# Mutating a minibinder against an MmcQ/YjbR family protein

Our target was an MmcQ/YjbR family DNA-binding protein.

Target sequence: MKRESLFRYAREHYNSEPEYLWRNLPDYAVLRHHNGDKWFGLVMNVSGTKLGLKTEDKVDILEVKVRPEHIGSLRQKDGILPAYHMNKEHWVSVILSGLLSADEIHELLADSHELTC

Starting binder sequence: MEELKKLIEKVKKNPDKYADELFDYIKEEINALGGKEEKIKKLNQFKKVLQEYKAKEDKDSMASMLLAAYVDFANDLIAELQQ

Structure prediction before any mutation:
């Protein structure tokens, strides 16, 4: 799925607009709770080699908070990686470019939204 | 707290290399303590230092993002200890 589709979903379901907080990281976008400061998603654009992939191409990933007891099972799914720059016991990185379905990504985002309330 | 501050400076200079080490450092320091109250006190001390650095950091930087992530991690650990 493309980041624009994810942002539409977050807008429609959580009233959350992507926030580009860092001028020197123009492709990093935060999804923040409507009436709060907490993040429930962070979209990054990262070289595949920094993620342990075989490509040097930039890849869009979504950082989501997950239940710690689900980390092991989630990281066995194709398209879920150990969290990049976030804590690996509480977050995962989701490759947006087609390994998980939109429904699966939306479920993970919903869990993250609930966990960050 | 001097070792935490040294790691923060390393993270600022090279986040790709040191970002994960600071998460590990916090966890290792807490695991070395024997009691919940000592762990929570130490985590609050860590949070205070991290927040002081974040307040001085350029909010348009990767370092600012990572400092917020370390504070979030410390809060998660406190919540787990209070369960």
């Amino acid at each position: 799925m493309k980041r624009e589709s994810l942002f539409r979903y977050a807008r429609e379901h959580y009233n959350s607009e992507p926030e580009y907080l860092w001028r020197n990281l123009p492709d990093y976008a935060v999804l923040r709770h409507h009436n709060g400061d907490k993040w429930f998603g962070l979209v990054m654009n990262v070289s595949g080699t920094k993620l342990g992939l075989k490509t040097e191409d930039k890849v869009d990933i979504l950082e989501v908070k997950v239940r710690p007891e689900h980390i092991g099972s989630l990281r066995q799914k194709d398209g879920i990686l150990p969290a990049y720059h976030m804590n690996k016991e509480h977050w995962v990185s989701v490759i947006l470019s087609g390994l998980l379905s939109a429904d699966e990504i939306h479920e993970l985002l919903a869990d993250s939204h609930e966990l960050t309330c | 707290m001097e070792e935490l501050k040294k790691l923060i400076e390393k993270v600022k200079k090279n986040p790709d290399k040191y970002a994960d080490e600071l998460f590990d450092y916090i966890k290792e320091e807490i695991n070395a303590l024997g009691g919940k109250e000592e762990k929570i006190k130490k985590l609050n001390q860590f949070k205070k230092v991290l927040q002081e650095y974040k307040a001085k950091e350029d909010k348009d930087s990767m370092a600012s993002m990572l400092l917020a992530a370390y504070v979030d991690f410390a809060n998660d650990l406190i919540a787990e200890l209070q369960q």

All the structures and binding outcomes here were computational predictions, not measured results.

## 1. A19→T + D60→E + E80→V

Let's begin with A19→T + D60→E + E80→V, which ranked worse than the starting binder. In the binder's loop, the longer E60 kept the salt bridge to target R23 and reached W22, but lost a backbone hydrogen bond to N24. On helix 4, V80 could not replace glutamate's hydrogen bond to target H90. On helix 2, T19 pressed against target H85, while binder M62 lost contact with that histidine and target Y28. Any of these losses could have mattered, and the start remained the running best.

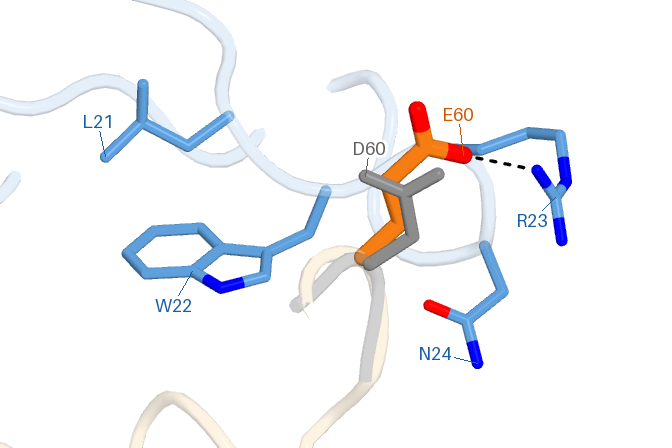
D60→E beside target W22, R23 and N24, with the old side chain gray, the new one orange and target residues blue. Here and below, any dashes link polar atoms that lie close in one sampled model; a bond that most other predictions lack is treated as absent in the text.

## 2. D76→W

With D76→W, computed binding went down sharply. This helix 4 aspartate had paired with target K65 and rested against H90. The model could not place the mutant reliably, so we can only suspect that tryptophan was too bulky here.

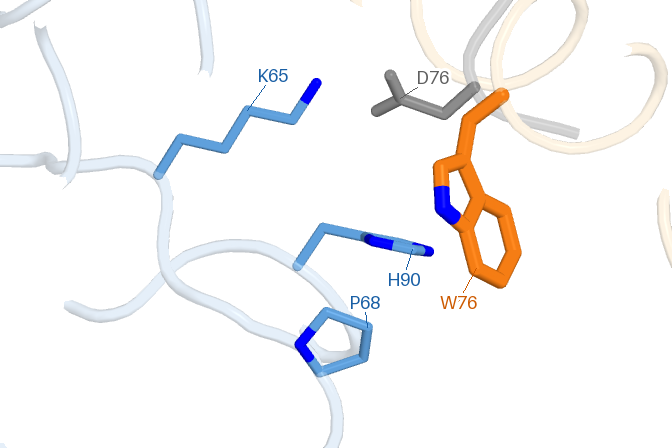
D76→W with target K65, P68 and H90.

## 3. D60→G

D60→G ranked better and became the running best. The binder's loop now formed a backbone-to-backbone hydrogen bond with target N24. Binder D58 took over the salt bridge to target R23, and binder A68 met target W39, although binder K59 lost its backbone hydrogen bond to target W22. Glycine allows backbone angles that other residues resist, which probably helped the loop settle.

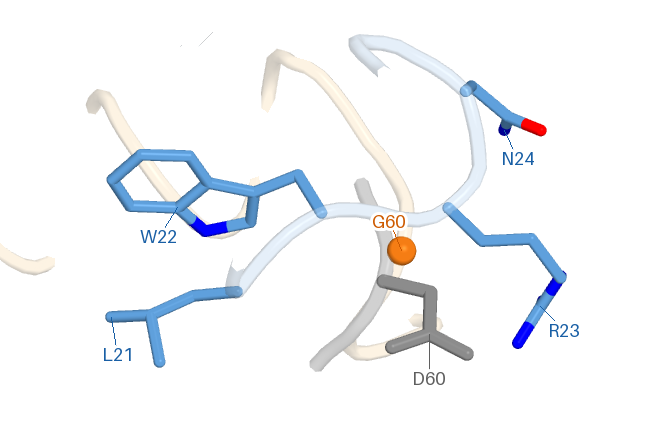
D60→G alongside target L21, W22, R23 and N24.

## 4. D16→R + F23→Y + K59→A

By the model, D16→R + F23→Y + K59→A was less likely to bind, and it was dropped. The binder sat differently altogether. On helix 2, D16 had paired with target K50 and hydrogen-bonded to Y84 and H85, whereas R16 lay against target L21 and the like-charged R32. Position 23 moved from target M86 and N87 to N24 and L25, and the loop's A59 landed on target N87. The charge reversal was a plausible cause, but it was never tested alone.

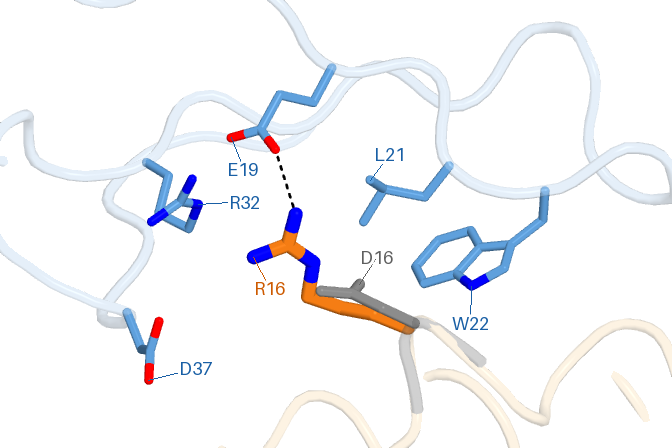
D16→R near target L21 and R32, with the old binder overlaid on the new pose.

## 5. M62→E + S64→N + F73→Y

Computed binding went up with M62→E + S64→N + F73→Y, and all three helix 4 mutations were carried forward. E62 kept methionine's contacts with target L25 and H85 and added a hydrogen bond to the histidine. Where serine had only grazed target W22, N64 lay against it and hydrogen-bonded to it. Y73, like phenylalanine, rested on target N87 and H90. Adding polar bonds while preserving packing seems a reasonable explanation, though the credit belongs to the group.

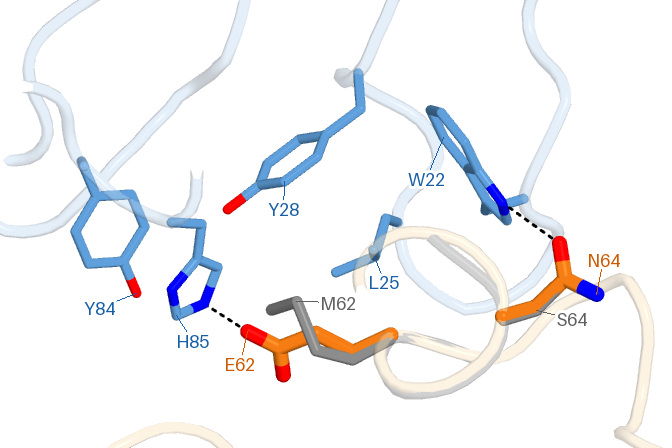
M62→E and S64→N among target W22, L25 and H85.

## 6. E62→L + Y70→L + Y73→F

The candidate E62→L + Y70→L + Y73→F ranked far worse than the running best. L62 gave up target L25 and H85, and binder N64 lost its hydrogen bond to target W22, although binder D16 gained one to target H85. F73 kept tyrosine's contacts. That points toward position 62, but we cannot dismiss Y70, which had no lasting target contact and may have supported the binder's own fold.

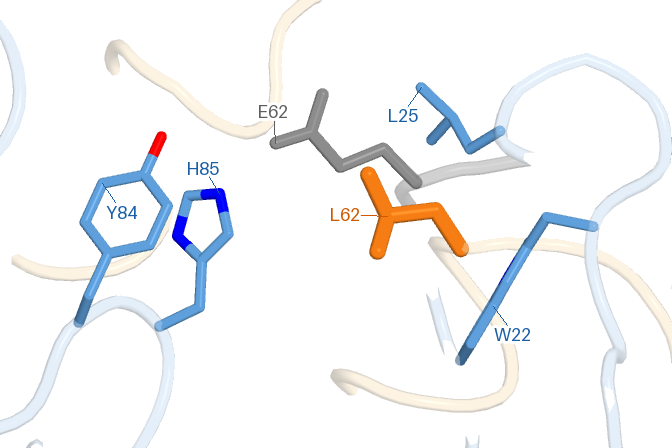
E62→L with target W22, L25, Y84 and H85.

## 7. F23→N + Y73→Q

F23→N + Y73→Q made binding much less likely, by the model. Binder F23 had spread across target H85, M86 and N87, while asparagine offered just a hydrogen bond to the H85 backbone. Q73 still touched target N87 but no longer H90, and binder E62 stopped packing against target H85. Polar amides apparently could not replace the broad faces of these rings.

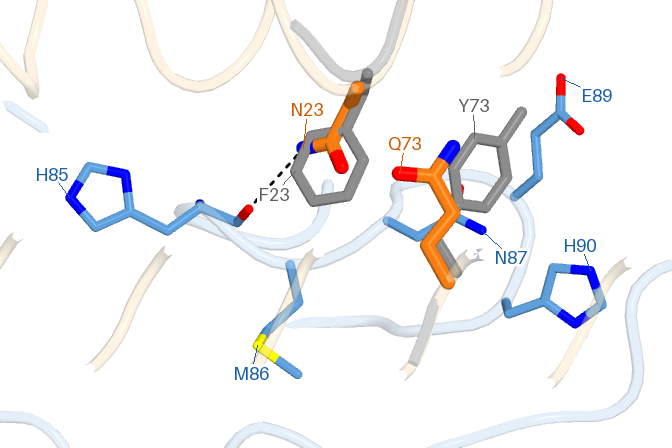
F23→N and Y73→Q beside target H85, M86, N87 and H90.

## 8. A68→V + D72→Y

A68→V + D72→Y left computed binding about level and was not kept. On helix 4, valine touched target W39 as alanine had. D72 had formed a salt bridge with target K65 and a hydrogen bond with W91; tyrosine instead leaned on target W39 and bonded to its backbone. Perhaps one set of interactions paid for the other.

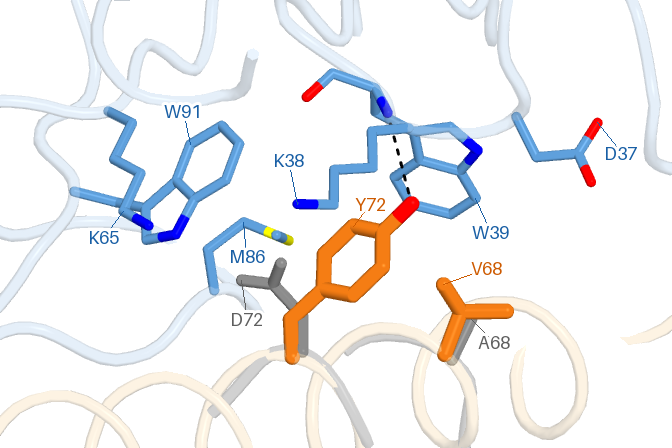
A68→V and D72→Y with target W39, K65 and W91.

## 9. E57→V + N75→D

E57→V + N75→D ranked better, giving us a new running best. Neither position, 57 in the loop or 75 on helix 4, held a stable target contact before or after. Elsewhere, binder D72 gained a salt bridge to target K38. The effect may have been indirect, through charge or local shape, but the contacts did not settle it.

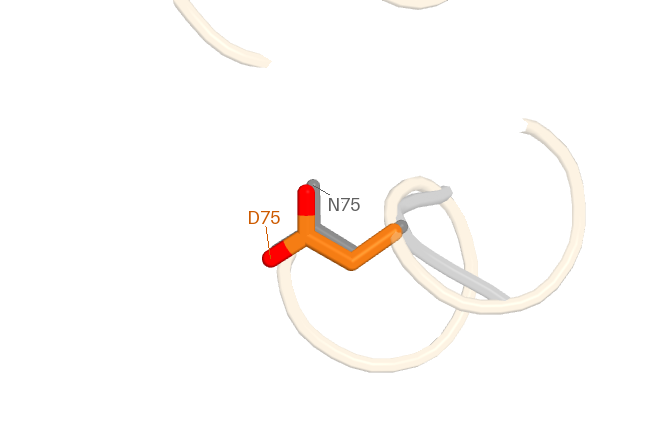
N75→D, with no target residue near enough to draw.

## 10. F23→T

F23→T sent computed binding down steeply. The small, branched threonine only brushed target N87, where the ring had covered H85, M86 and N87. Binder Y73 picked up packing and a hydrogen bond with target E89, evidently too little to compensate. Because this mutation came alone, it gave us good reason to regard F23 as an anchor.

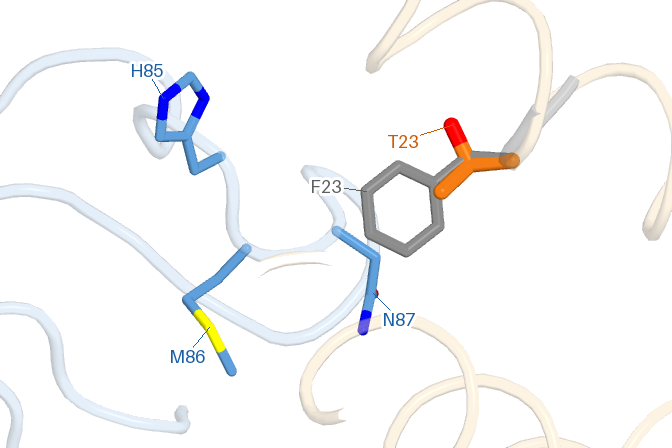
F23→T facing target H85, M86 and N87.

## 11. K27→L

The ranking was worse with K27→L. This helix 2 lysine had lain along target E89 and paired with its negative charge, whereas leucine made no lasting target contact. An acidic partner probably called for lysine's reach and positive tip.

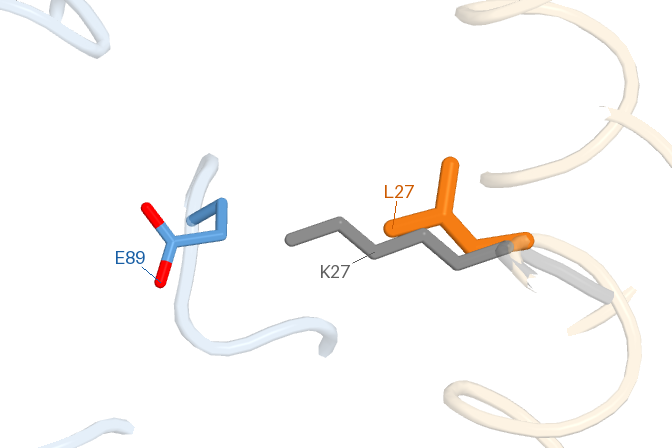
K27→L with target E89.

## 12. F23→T + A68→M + E80→S

The model judged F23→T + A68→M + E80→S far less likely to bind. Again T23 scarcely reached target N87. The longer M68 touched target W22 as well as W39, while S80 lost the hydrogen bond to target H90. Binder Y73 gained a hydrogen bond to target E89, and binder E62 lost its packing against target H85. Since F23→T had caused a large drop alone, it probably accounted for much of this one.

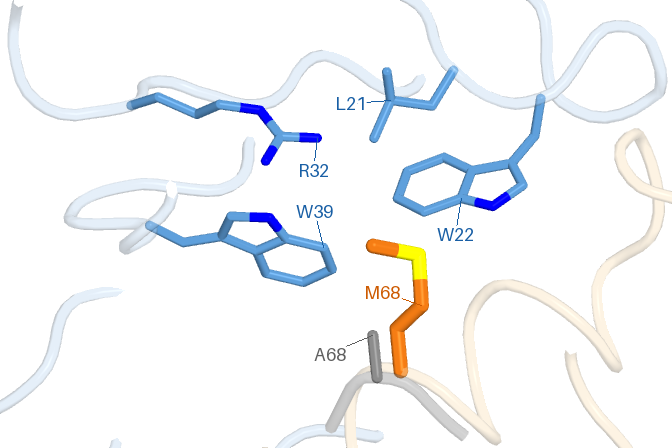
A68→M near target W22 and W39.

## 13. D76→T

D76→T ranked about the same, so the running best kept its aspartate. Threonine stayed against target H90 and replaced the salt bridge to K65 with a hydrogen bond. Unlike tryptophan, a small polar residue seemed to fit. Notice that binder D72 also lost its salt bridges to target K38 and K65, which cautions us against crediting the K38 bridge for candidate 9.

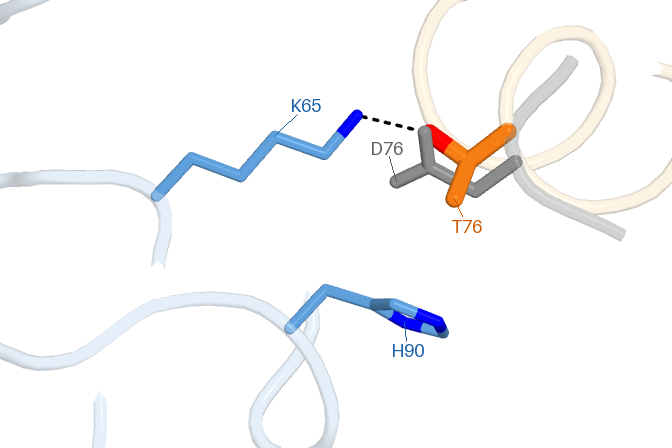
D76→T with target K65 and H90.

## 14. D16→N + Y73→R + D76→T

Computed binding fell a long way with D16→N + Y73→R + D76→T. No trustworthy placement emerged, so we had only the old contacts to reason from. Asparagine removed the charge that had paired with target K50, and arginine replaced the ring on target N87 and H90. D76→T alone had been tolerated, which cast suspicion on the other two without separating them.

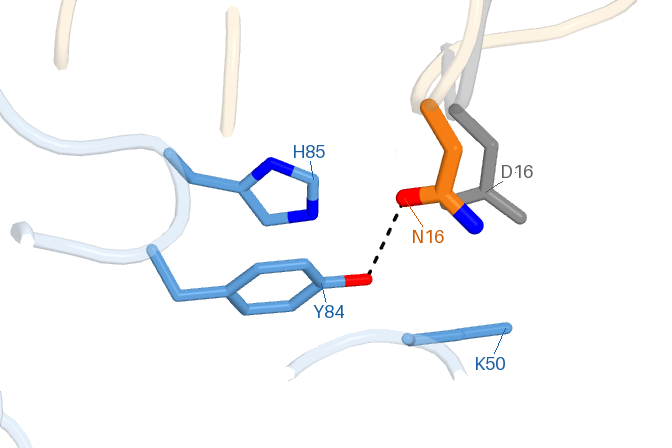
D16→N with target K50, Y84 and H85.

## 15. S61→F + Y73→N

S61→F + Y73→N also ranked far worse. Loop position 61 only skimmed the target around W22 and N24, whether serine or phenylalanine. N73 retained target N87 but lost H90, just as glutamine had. The missing ring was a likely cause, although a bulky F61 might also have disturbed the binder's loop.

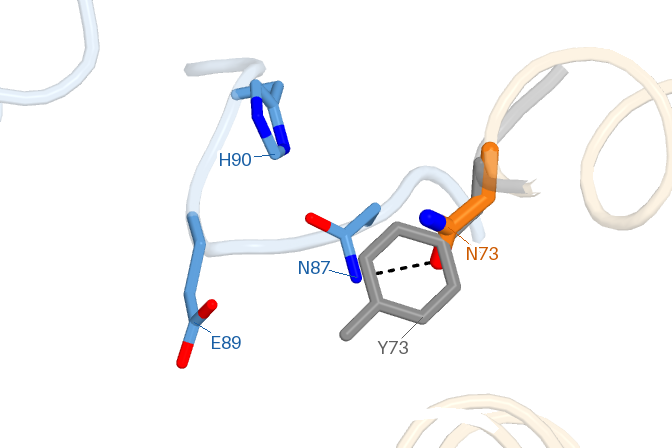
Y73→N beside target N87, E89 and H90.

## 16. A68→E

With A68→E, the modelled likelihood of binding hardly moved, and alanine stayed. Glutamate rested against target W39, as alanine, valine and methionine all had. This contact seemed to demand little of the side chain.

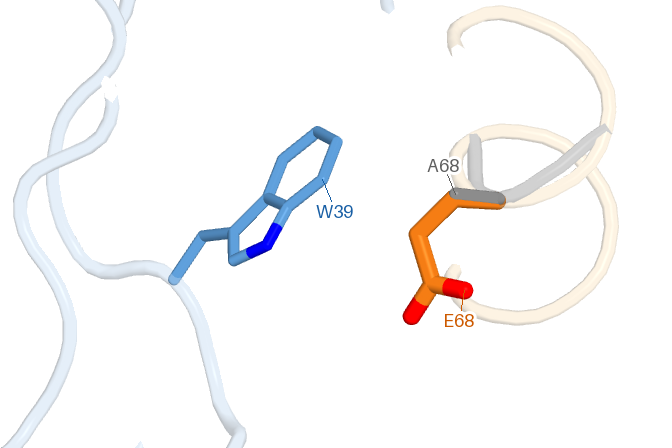
A68→E next to target W39.

## 17. F23→T + D76→S

F23→T + D76→S brought a large fall in computed binding. S76 behaved like threonine there, hydrogen-bonding to target K65 and touching H90, while T23 once more lost the ring's broad contact. Binder M65 gained contact with target L25, and binder D72 met target M86 and W91 but lost its bridge to K38. The loss of F23 remained the simplest explanation.

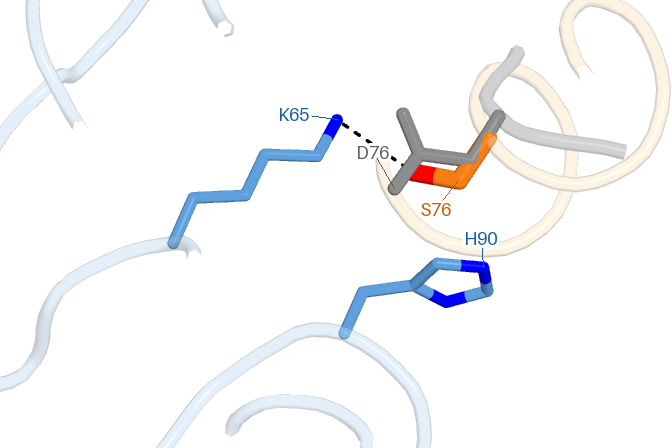
D76→S with target K65 and H90.

## 18. N14→D + Q82→K

N14→D + Q82→K left the ranking essentially unchanged and was not adopted. Position 14 sat in a binder loop and position 82 near the end of helix 4. Neither engaged the target steadily before or after, which may be why their new charges mattered little.

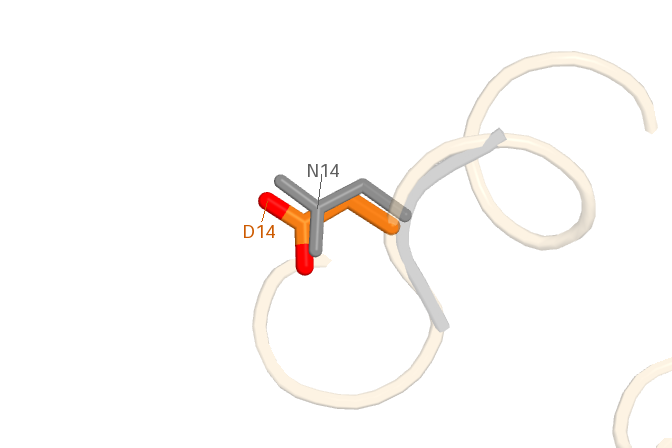
N14→D, with no target residue within drawing range.

## What the predictions favored

The best design overall was candidate 9, which carried E57→V + D60→G + M62→E + S64→N + F73→Y + N75→D. It ranked far better than the start, and the model was confident in its interface.

Final binder sequence: MEELKKLIEKVKKNPDKYADELFDYIKEEINALGGKEEKIKKLNQFKKVLQEYKAKVDKGSEANMLLAAYVDYADDLIAELQQ

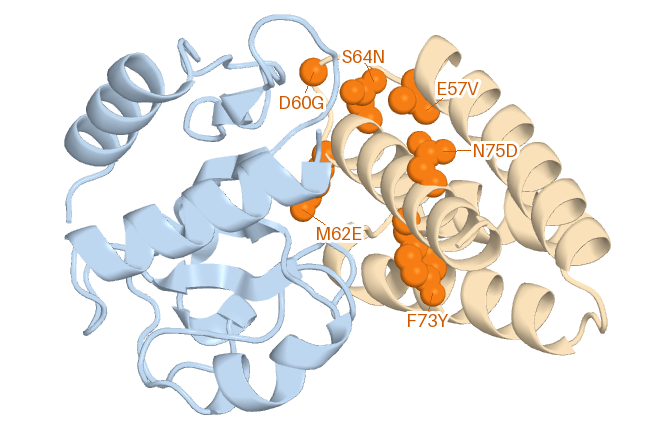
The whole final complex, with the target pale blue, the binder pale orange and side chains that differ from the start as orange spheres.

So what did this target want? Above all, the predictions favored aromatic rings against the target loop from H85 to H90. Binder F23 had the clearest support. A ring at 73 also looked valuable, although that position never changed alone. Binder M65, L66 and A69 added hydrophobic contact around target H85 and M86, but went untested.

Around this core, the model favored complementary charges: binder K27 opposite target E89 and, less certainly, binder D16 opposite target K50. Position 76 suited a small acidic or polar residue facing target K65. Glycine was favored at 60, where the backbone met target N24, and the hydrogen-bonding E62 and N64, facing target H85 and W22, were favored as part of a group. Position 68 tolerated variety.

The predictions argued against shrinking the rings, replacing K27 with leucine or putting tryptophan at 76. Candidates that removed the acid at 16 or put leucine at 62 also fared poorly, though always alongside other mutations.